The target is a HAD family hydrolase from Coriobacteriaceae.

Target sequence: MAYPPVFVFDCDGTLLDSMGMWLSCQPKLLASYGVETTPDDFARFEHLSFEDECAAYHETWGVGNSGKEVLDRFNDMLEQEYSQNIVVLPGVVDFLESASEAGIALAIATSTPAHLVRLGLSANGLDRFFPEVTTTGEAGRSKEHPDVYDLALRRACERCNLADVSRSDVWVFEDAPFGLLSAGRAGYNTVGIFDPAGRGTREEVFSLADIAIDSFKELSLKRIAEYPASSHAGGSLSLDAEGRS

Starting minibinder: MEEFLASLSDEELKKLRIALGDLKHEIWDKAYEEEGEPTEEVRAVMAALPKVLRAILREQEEREERR

Co-folded model of the target and the binder:
């Protein structure tokens, strides 16, 4: 059985059961300063960087001595959550063990700061599978673009001495509909994981991914390896400017 | 097929994507349950179904780019 040479994983909502924490973290931060909030309070900050959002909390509610102090508390809170409270999603460990035994190179591509991801991986015994964590900050663009997946792939190929790996040889694992769409448009094969705590609906995830699952317990390497190529006979080269047939 | 997909409304194209996606997962996932394998019929459908879904996604992307 010939397996794909590389798997690239998102982390939050894909490997780690952390999406509930991320959706509740802002009200929890403000509650730690004694401020009660509603979901509507945060809509106006949704376009800000993490640092700017914390500065805005300081200005809006007068919390902390500075925006930096708010940011530092938030980082401390997140570090505690990742090291102590976040667990793996069902079936993840068994799947990663099987992929590792098959010789598949494993990589992480994430929008989350690497130090938080490493805390969560270490707390859950997953750090042995992922010597590197690649971030959108390093890649330079958000997951609206495939840059972070491409960077994670390049690093995995360098580490494992793999040559001539194209995107169509690689599987990207994602829970976010946006990431599934950008990876798929870029030519990656995709596994979509529905996380009920996440932002995407099951319908969205299942309609965008090549393979879609509710749990890693449902997934085998055989099912991935035997999935038919998306660009073969009956396809039109006019649909793909890259010239692949 | 490109002409057919281009003739659909945004809503029709989205509903078609959802329906065919659901069908794809049902037949592919079910084929491997209980150490099973895909039948010849499932393999024949899967020779075409992913291509149709990628064509739908490409048409949707092209509509977004034309805005």
């Amino acid at each position: 059985m010939a397996y794909p040479p590389v798997f690239v994983f998102d982390c939050d909502g894909t490997l780690l059961d952390s999406m509930g924490m991320w959706l509740s973290c802002q009200p929890k931060l403000l509650a730690s300063y004694g401020v009660e909030t509603t979901p509507d309070d945060f809509a106006r900050f949704e376009h800000l960087s993490f640092e700017d959002e914390c500065a805005a909390y300081h200005e809006t509610w007068g919390v902390g001595n500075s925006g930096k102090e708010v940011l530092d508390r938030f980082n401390d809170m997140l570090e505690q959550e990742y090291s102590q409270n976040i667990v793996v999603l069902p079936g993840v460990v068994d799947f990663l063990e099987s992929a590792s035994e098959a010789g598949i190179a494993l990589a992480i591509a994430t929008s989350t700061p690497a130090h938080l991801v490493r805390l969560g991986l270490s707390a859950n015994g997953l750090d042995r599978f992922f010597p590197e964590v690649t971030t959108t900050g390093e890649a330079g663009r958000s997951k609206e673009h495939p840059d972070v997946y491409d960077l994670a792939l390049r690093r995995a190929c360098e580490r494992c001495n793999l040559a001539d790996v194209s995107r169509s040889d690689v599987w990207v694992f994602e829970d976010a509909p946006f990431g599934l769409l950008s990876a798929g448009r870029a030519g990656y094969n995709t596994v979509g994981i529905f996380d009920p705590a996440g932002r995407g609906t099951r319908e969205e995830v299942f309609s965008l991914a090549d393979i879609a699952i509710d749990s890693f317990k449902e997934l085998s390497l055989k099912r991935i390896a035997e999935y038919p190529a998306s660009s073969h006979a009956g396809g039109s080269l006019s649909l793909d400017a890259e010239g692949r047939s | 097929m490109e002409e057919f997909l281009a003739s659909l409304s945004d809503e029709e194209l989205k509903k078609l994507r959802i329906a065919l996606g659901d069908l794809k997962h049902e037949i592919w996932d079910k084929a491997y349950e209980e150490e099973g394998e895909p039948t010849e019929e499932v393999r024949a459908v899967m020779a075409a179904l992913p291509k149709v879904l990628r064509a739908i996604l490409r048409e949707q992307e092209e509509r977004e780019e034309r805005r």

Every structure and outcome here is a computer prediction, and none has been measured at the bench.

## Variant 1

The first swaps in the binder are K24→D + M46→Q. K24, on helix 2, lies against the target's D210 and hydrogen bonds to its Y227 and the backbone of A209 and D210. M46, on helix 3, rests on target Y227 and P228.

The variant scores far below the starting design, which remains the parent sequence, the one that new swaps build on. No reliable complex emerges. Aspartate probably brings an unwelcome negative charge near D210, though losing the methionine may also matter.

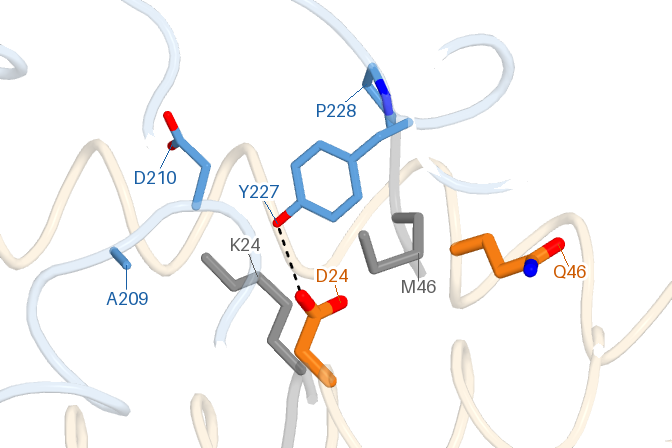
K24→D + M46→Q near target A209, D210, Y227 and P228, with old side chains gray, new ones orange and target residues blue. Each close-up shows one of several predicted models, with close polar atoms joined by dashes; the text goes by what most predictions agree on, which may be fewer bonds.

## Variant 2

K51→N + R54→A removes two positive charges from helix 3. K51 only grazes target S230 and H232, while R54 forms a salt bridge with target D210.

The pair underperforms in silico and is dropped. Both new residues merely skim the target, and binder P50 loses its contact with target Y227. The missing salt bridge is the likeliest cost.

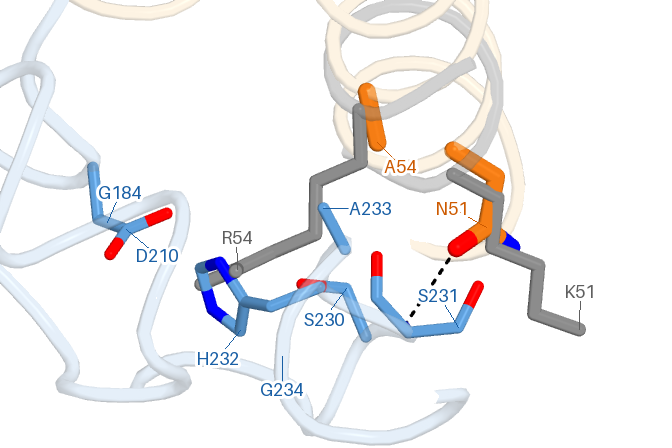
K51→N + R54→A beside target D210, S230, S231 and H232.

## Variant 3

E37→S + R54→K alters two salt bridges, one from the binder's loop residue E37 to target K222, the other from R54 to target D210.

This variant scores above the parent sequence and takes its place. K54 keeps the bridge to D210, whereas S37 hardly reaches K222. Lysine evidently can supply the positive charge here, but the contacts don't explain the gain.

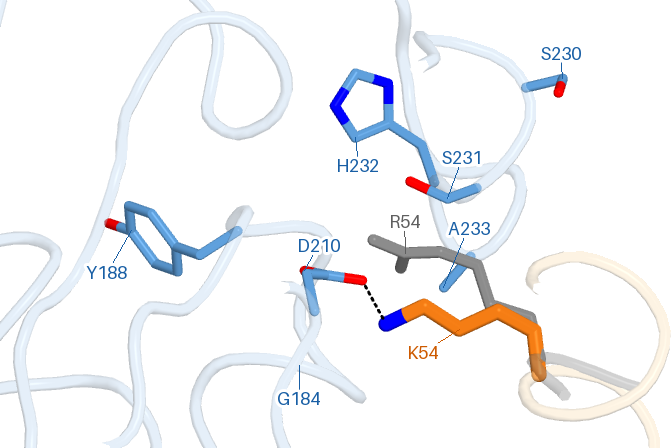
R54→K with target G184, Y188, D210 and S230 to A233.

## Variant 4

Next comes H25→L + Y32→Q, both on helix 2. H25 sits against target F206 and hydrogen bonds to the backbone of A212. Y32 lies across target K222, R223 and E226, hydrogen bonding to the last.

The combination is predicted to be severely damaging and is discarded. The binder can no longer be placed with confidence. Leucine cannot make histidine's hydrogen bond and glutamine lacks tyrosine's broad face, so either loss could be responsible.

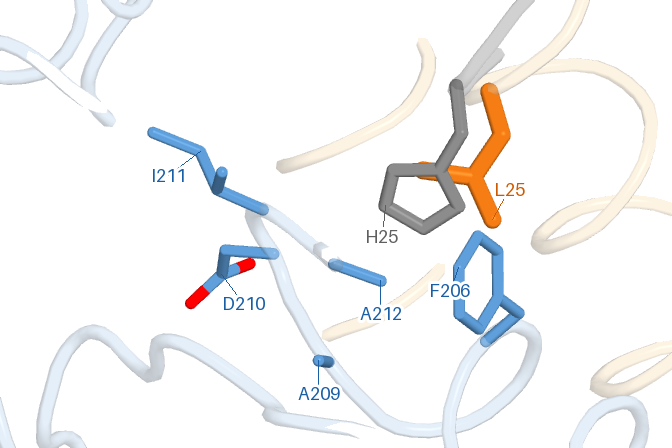
H25→L near target F206 and A209 to A212.

## Variant 5

Y32→F + P50→R removes the hydroxyl that Y32 offers target E226 and replaces a helix 3 proline that touches target S231.

The result outperforms the parent sequence in silico, and both swaps carry forward. F32 still covers target K222, R223 and E226. R50 forms a salt bridge with target D210, leans on Y227, and hydrogen bonds to N189 and the backbone of P228. Binder W28 gains contacts with target I211 and R223, and S37 bonds to target K222, although binder K54 and E64 lose their salt bridges. Arginine's reach and forked, charged tip plausibly drive the gain, but neither swap is tested alone.

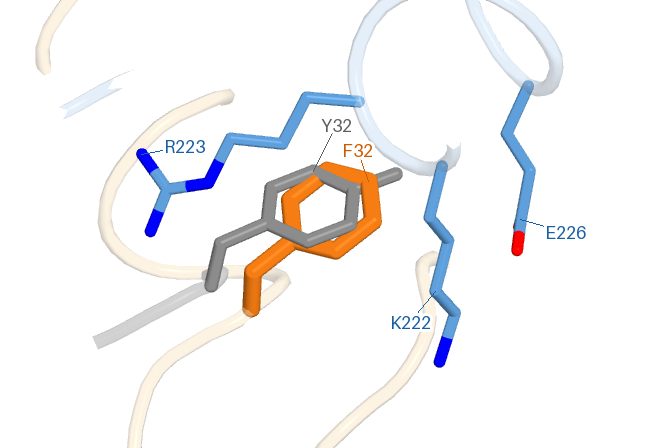
Y32→F against target K222, R223 and E226.

## Variant 6

In P38→A + A47→G, the loop proline being replaced rests on target E226, and the helix 3 alanine just brushes target P228.

These swaps are predicted to be harmful, so the parent sequence stands. A38 touches P228 instead, and G47 has no steady partner. Binder F32 loses E226, and S37 loses its bond to target K222. Trading away a rigid proline and adding a flexible glycine may loosen the support for the interface.

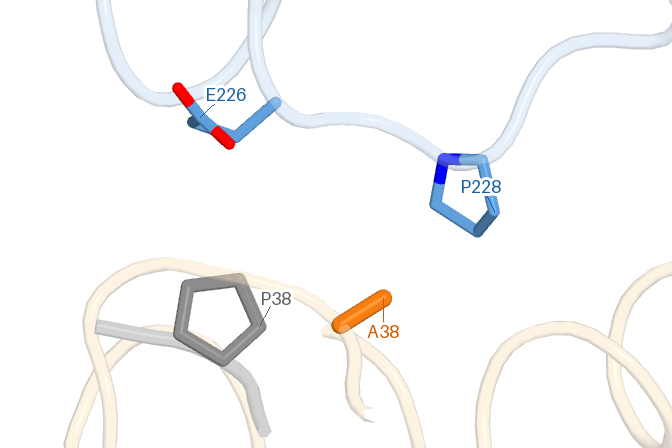
P38→A beside target E226 and P228.

## Variant 7

A47→G + E61→R pairs the same glycine swap, near target P228, with a charge reversal farther along helix 3, where E61 forms a salt bridge with target R185.

The variant scores below the parent sequence and is set aside. R61 still lies against R185, but now two positive charges meet. Repulsion is a reasonable explanation, and glycine may also weaken the helix.

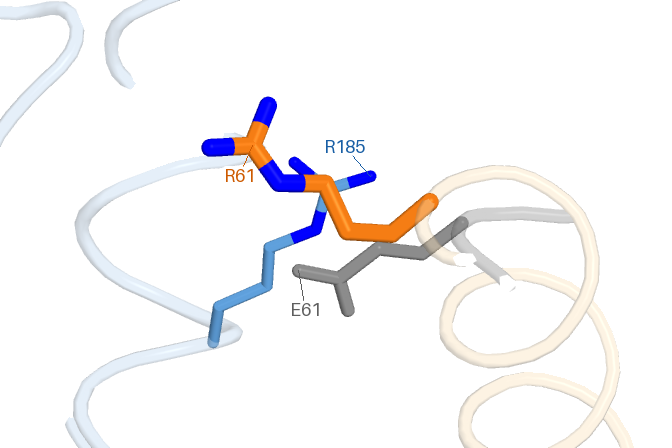
E61→R next to target R185.

## Variant 8

F32→Q + K51→A replaces the ring spanning target K222, R223 and E226, along with a lysine that scarcely meets target S231.

In silico it underperforms, and neither swap is kept. Q32 holds on to R223 alone, while A51 stays peripheral. The ring probably suits this spot because those charged target residues have long hydrocarbon stems for a flat, nonpolar surface to cover.

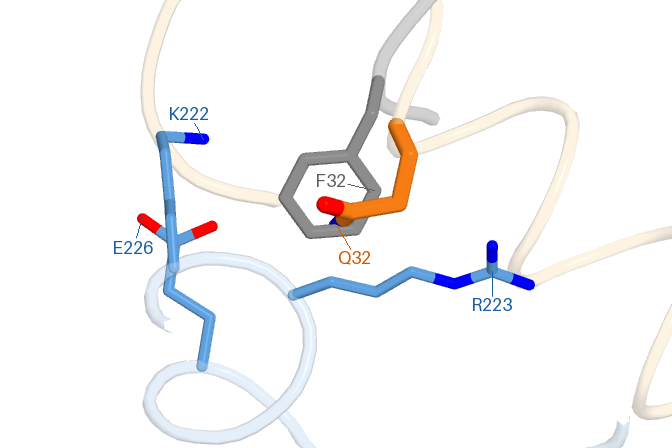
F32→Q with target K222, R223 and E226.

## Variant 9

K24→Y + D29→Q neutralizes two charges on helix 2. K24 hydrogen bonds to the target backbone at A209 and D210, and D29 forms a salt bridge with target R223.

Scoring far below the parent sequence, this variant goes no further. Its placement is too uncertain for new contacts to be read. A bulky tyrosine may not fit where slender lysine reaches the backbone, and glutamine has no charge to offer R223.

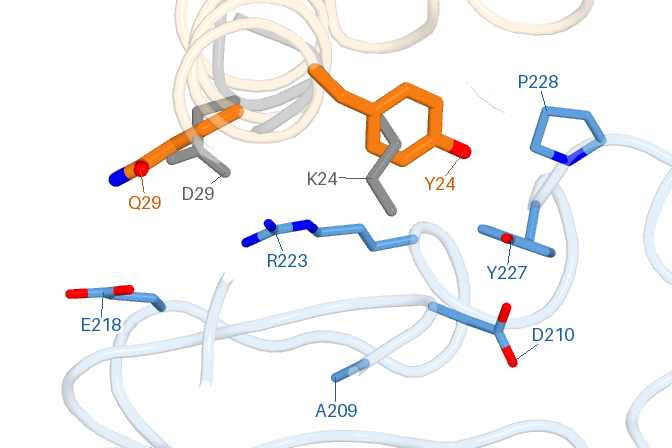
K24→Y + D29→Q near target A209, D210, R223 and Y227.

## Variant 10

With K24→L + W28→K, the backbone-bonding lysine changes alongside its neighbor one helical turn away. W28 nestles among target I211, E226, Y227 and P228 and hydrogen bonds to the backbone of R223.

The swaps are predicted to be very harmful and are dropped. No dependable binding arrangement appears. Leucine's side chain cannot donate hydrogen bonds, and lysine is probably a poor filler for the space that tryptophan occupies.

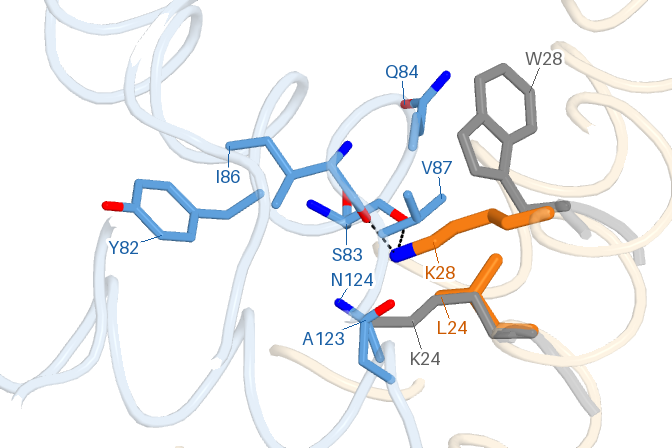
K24→L + W28→K, with the old binder overlaid on the new pose, near target Y82, S83, Q84, I86, V87, A123 and N124.

## Variant 11

H25→I + F32→S replaces two rings on helix 2. In the current parent sequence, H25 touches target F206, I211 and A212 and hydrogen bonds to the F206 backbone. F32 covers target K222, R223 and E226.

This variant underperforms by a wide margin in silico and is not kept. I25 has the same neighbors but no hydrogen bond, and S32 reaches only R223. Both the lost bond and the smaller surface probably contribute.

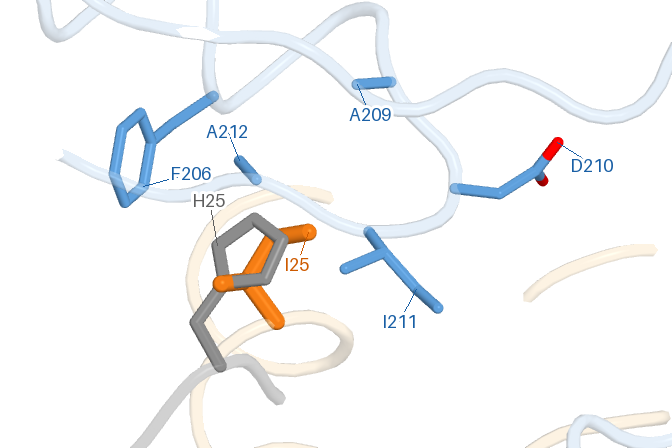
H25→I among target F206, I211 and A212.

## Variant 12

H25→L + P38→R changes the histidine bonded to target F206 and the loop proline resting on target E226.

The pair is predicted to be highly damaging, leaving the parent sequence in place. L25 keeps the packing without the hydrogen bond. R38 forms a salt bridge with E226 but also approaches the like-charged target K222. Binder K24 trades its backbone bond to target D210 for a salt bridge. Nonpolar contact alone seems insufficient at position 25, although R38 may share the blame.

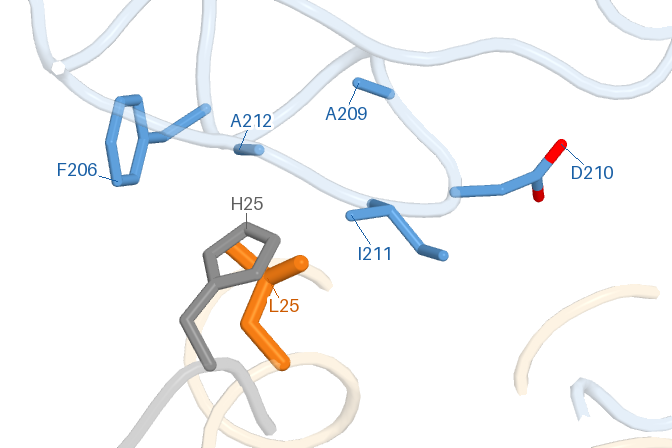
H25→L beside target F206, I211 and A212.

## Variant 13

In H25→V + R43→Y, the histidine at target F206 changes together with a helix 3 arginine that only brushes target E226 and P228.

The variant scores far below the parent sequence and is discarded. Y43 gains a hydrogen bond to the E226 backbone and lies against P228, but V25 loses both the F206 bond and contact with target I211. Leucine, isoleucine and valine have now all accompanied large drops, suggesting that histidine's polar ring matters.

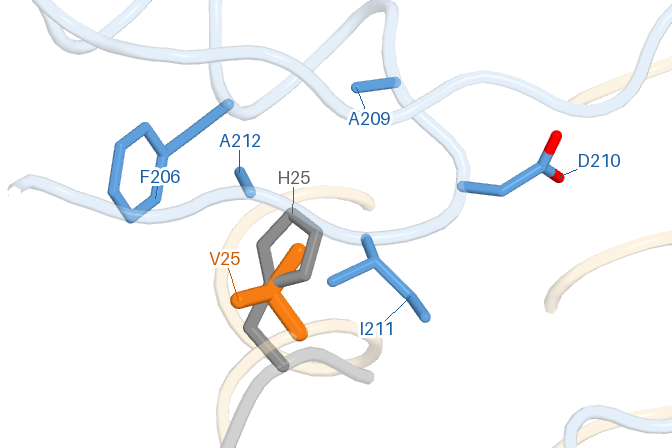
H25→V with target F206 and A209 to A212.

## Variant 14

K24→L + M46→W replaces the lysine bonded to the backbone of target A209 and D210, and enlarges the residue lying on target Y227 and P228.

The predicted harm is large, and neither swap survives. There is no trustworthy complex to inspect, as with the earlier variants lacking K24. That pattern points to the lysine, though tryptophan could also be too bulky for methionine's place.

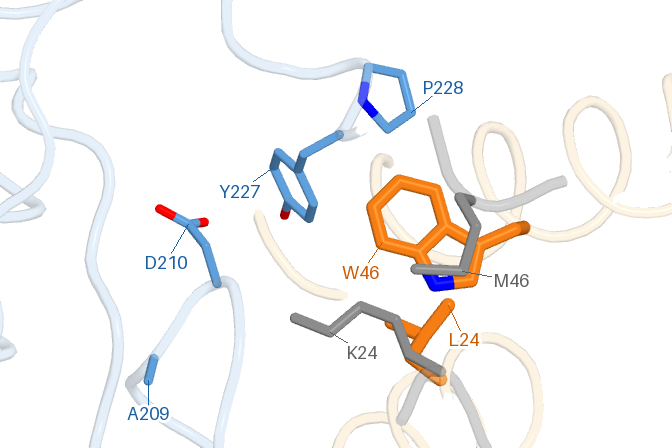
K24→L + M46→W near target A209, D210, Y227 and P228.

## Variant 15

R17→Q + S37→K changes two hydrogen bonding residues. R17, on helix 2, bonds to target S207 and lies along S207 and L208, while S37 bonds to target K222.

The parent sequence scores above this variant and stays. Both new side chains make only glancing contact, and binder E61 loses its salt bridge to target R185. Glutamine may be too short to stand in for arginine, and lysine is an unlikely partner for K222.

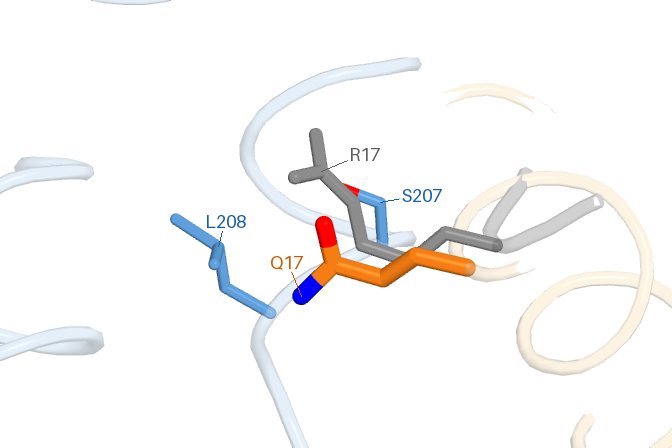
R17→Q beside target S207 and L208.

## Variant 16

D29→W + F32→Q alters the binder's salt bridge to target R223 and the ring covering target K222, R223 and E226.

It underperforms heavily in silico and is dropped. W29 reaches target I211, I213 and R223, while Q32 touches R223 and hydrogen bonds to E226. However, the salt bridge is gone, and binder H25 loses its bond to target F206 and its contact with I211. The large tryptophan may gain its contacts at the histidine's expense.

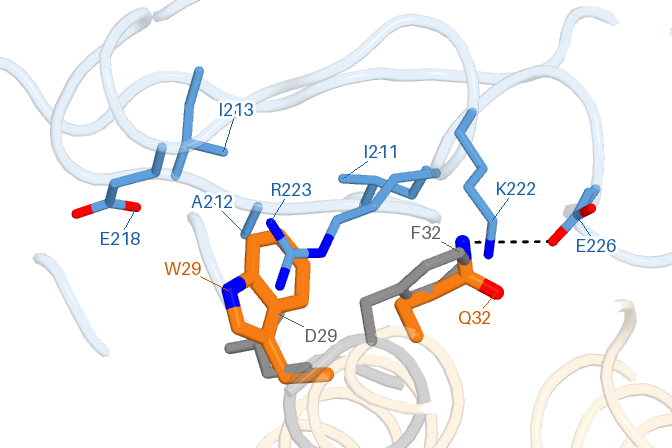
D29→W + F32→Q among target I211, I213, K222, R223 and E226.

## Variant 17

Both swaps in R43→P + R50→T fall on helix 3. R43 grazes target E226 and P228, whereas R50 engages target N189, D210, Y227 and P228.

Together they are predicted to be strongly damaging, and the parent sequence is retained. P43 rests on P228, and T50 offers just a hydrogen bond to Y227. Short, neutral threonine apparently cannot replace arginine's network, and proline may also distort the helix.

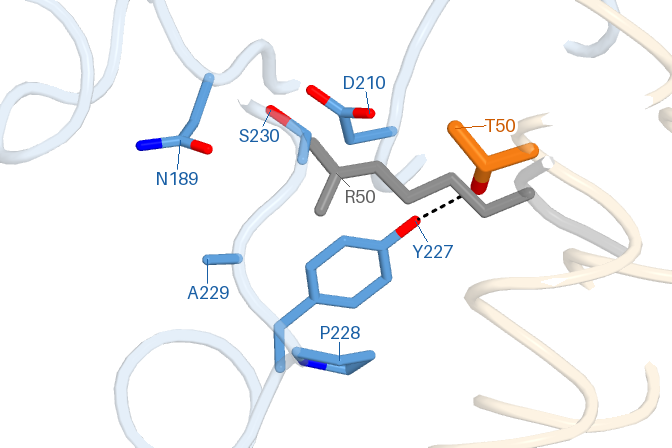
R50→T with target N189, D210, Y227 and P228.

## Variant 18

F32→Y + K54→L restores the hydroxyl to the ring over target K222, R223 and E226, and replaces a lysine that now only skims target G184.

The variant scores below the parent sequence and is not adopted. Y32 hydrogen bonds to E226 but packs against R223 alone, and L54 makes no lasting contact. Binder W28 loses target I211 and its bond to the R223 backbone. The hydroxyl may shift the local packing, though the leucine's effect cannot be separated out.

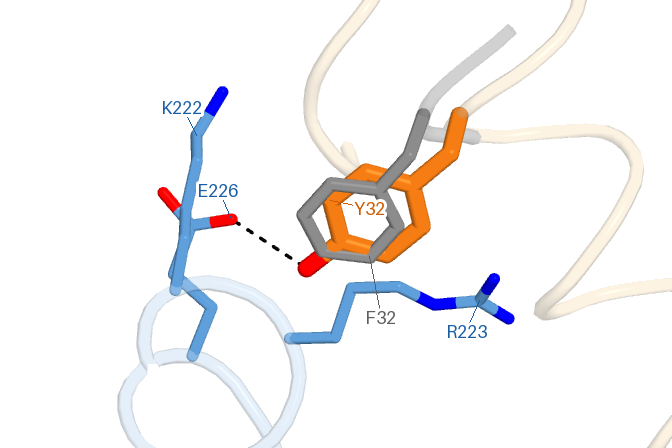
F32→Y against target K222, R223 and E226.

## The best design

Variant 5 is the best overall. It carries Y32→F + E37→S + P50→R + R54→K, scores far above the starting design, and has a confidently predicted interface.

Final sequence: MEEFLASLSDEELKKLRIALGDLKHEIWDKAFEEEGSPTEEVRAVMAALRKVLKAILREQEEREERR

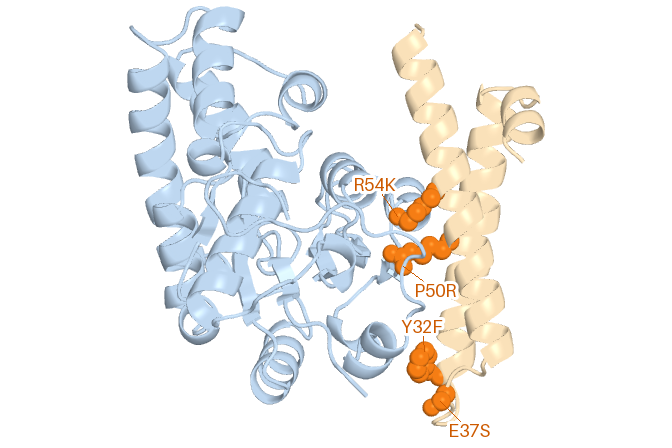
The final complex, with the target pale blue, the binder pale orange and side chains that differ from the start as orange spheres.

## What this target wants

Because the swaps come in pairs, the preferences at single positions are inferences. On the binder's helix 2, the predictions favor side chains that both pack and hydrogen bond to the target's backbone: lysine at 24 for A209 and D210, histidine at 25 for F206, and tryptophan at 28 for R223. Beside them, they favor aspartate at 29 to pair with target R223, and phenylalanine at 32 to cover the stems of target K222, R223 and E226.

On helix 3, the predictions favor arginine at 50 to reach target N189, D210, Y227 and P228, with a flexible, nonpolar methionine at 46 and an acid at 61 facing target R185. Binder R17, S37 and P38 appear to support the edges.

They argue against replacing K24, putting aliphatic residues at 25, shrinking 32 or 50, adding glycine or proline to helix 3, and placing positive charges beside target R185 or K222. In these models, new contacts elsewhere do not make up for losing the backbone hydrogen bonds of K24 and H25.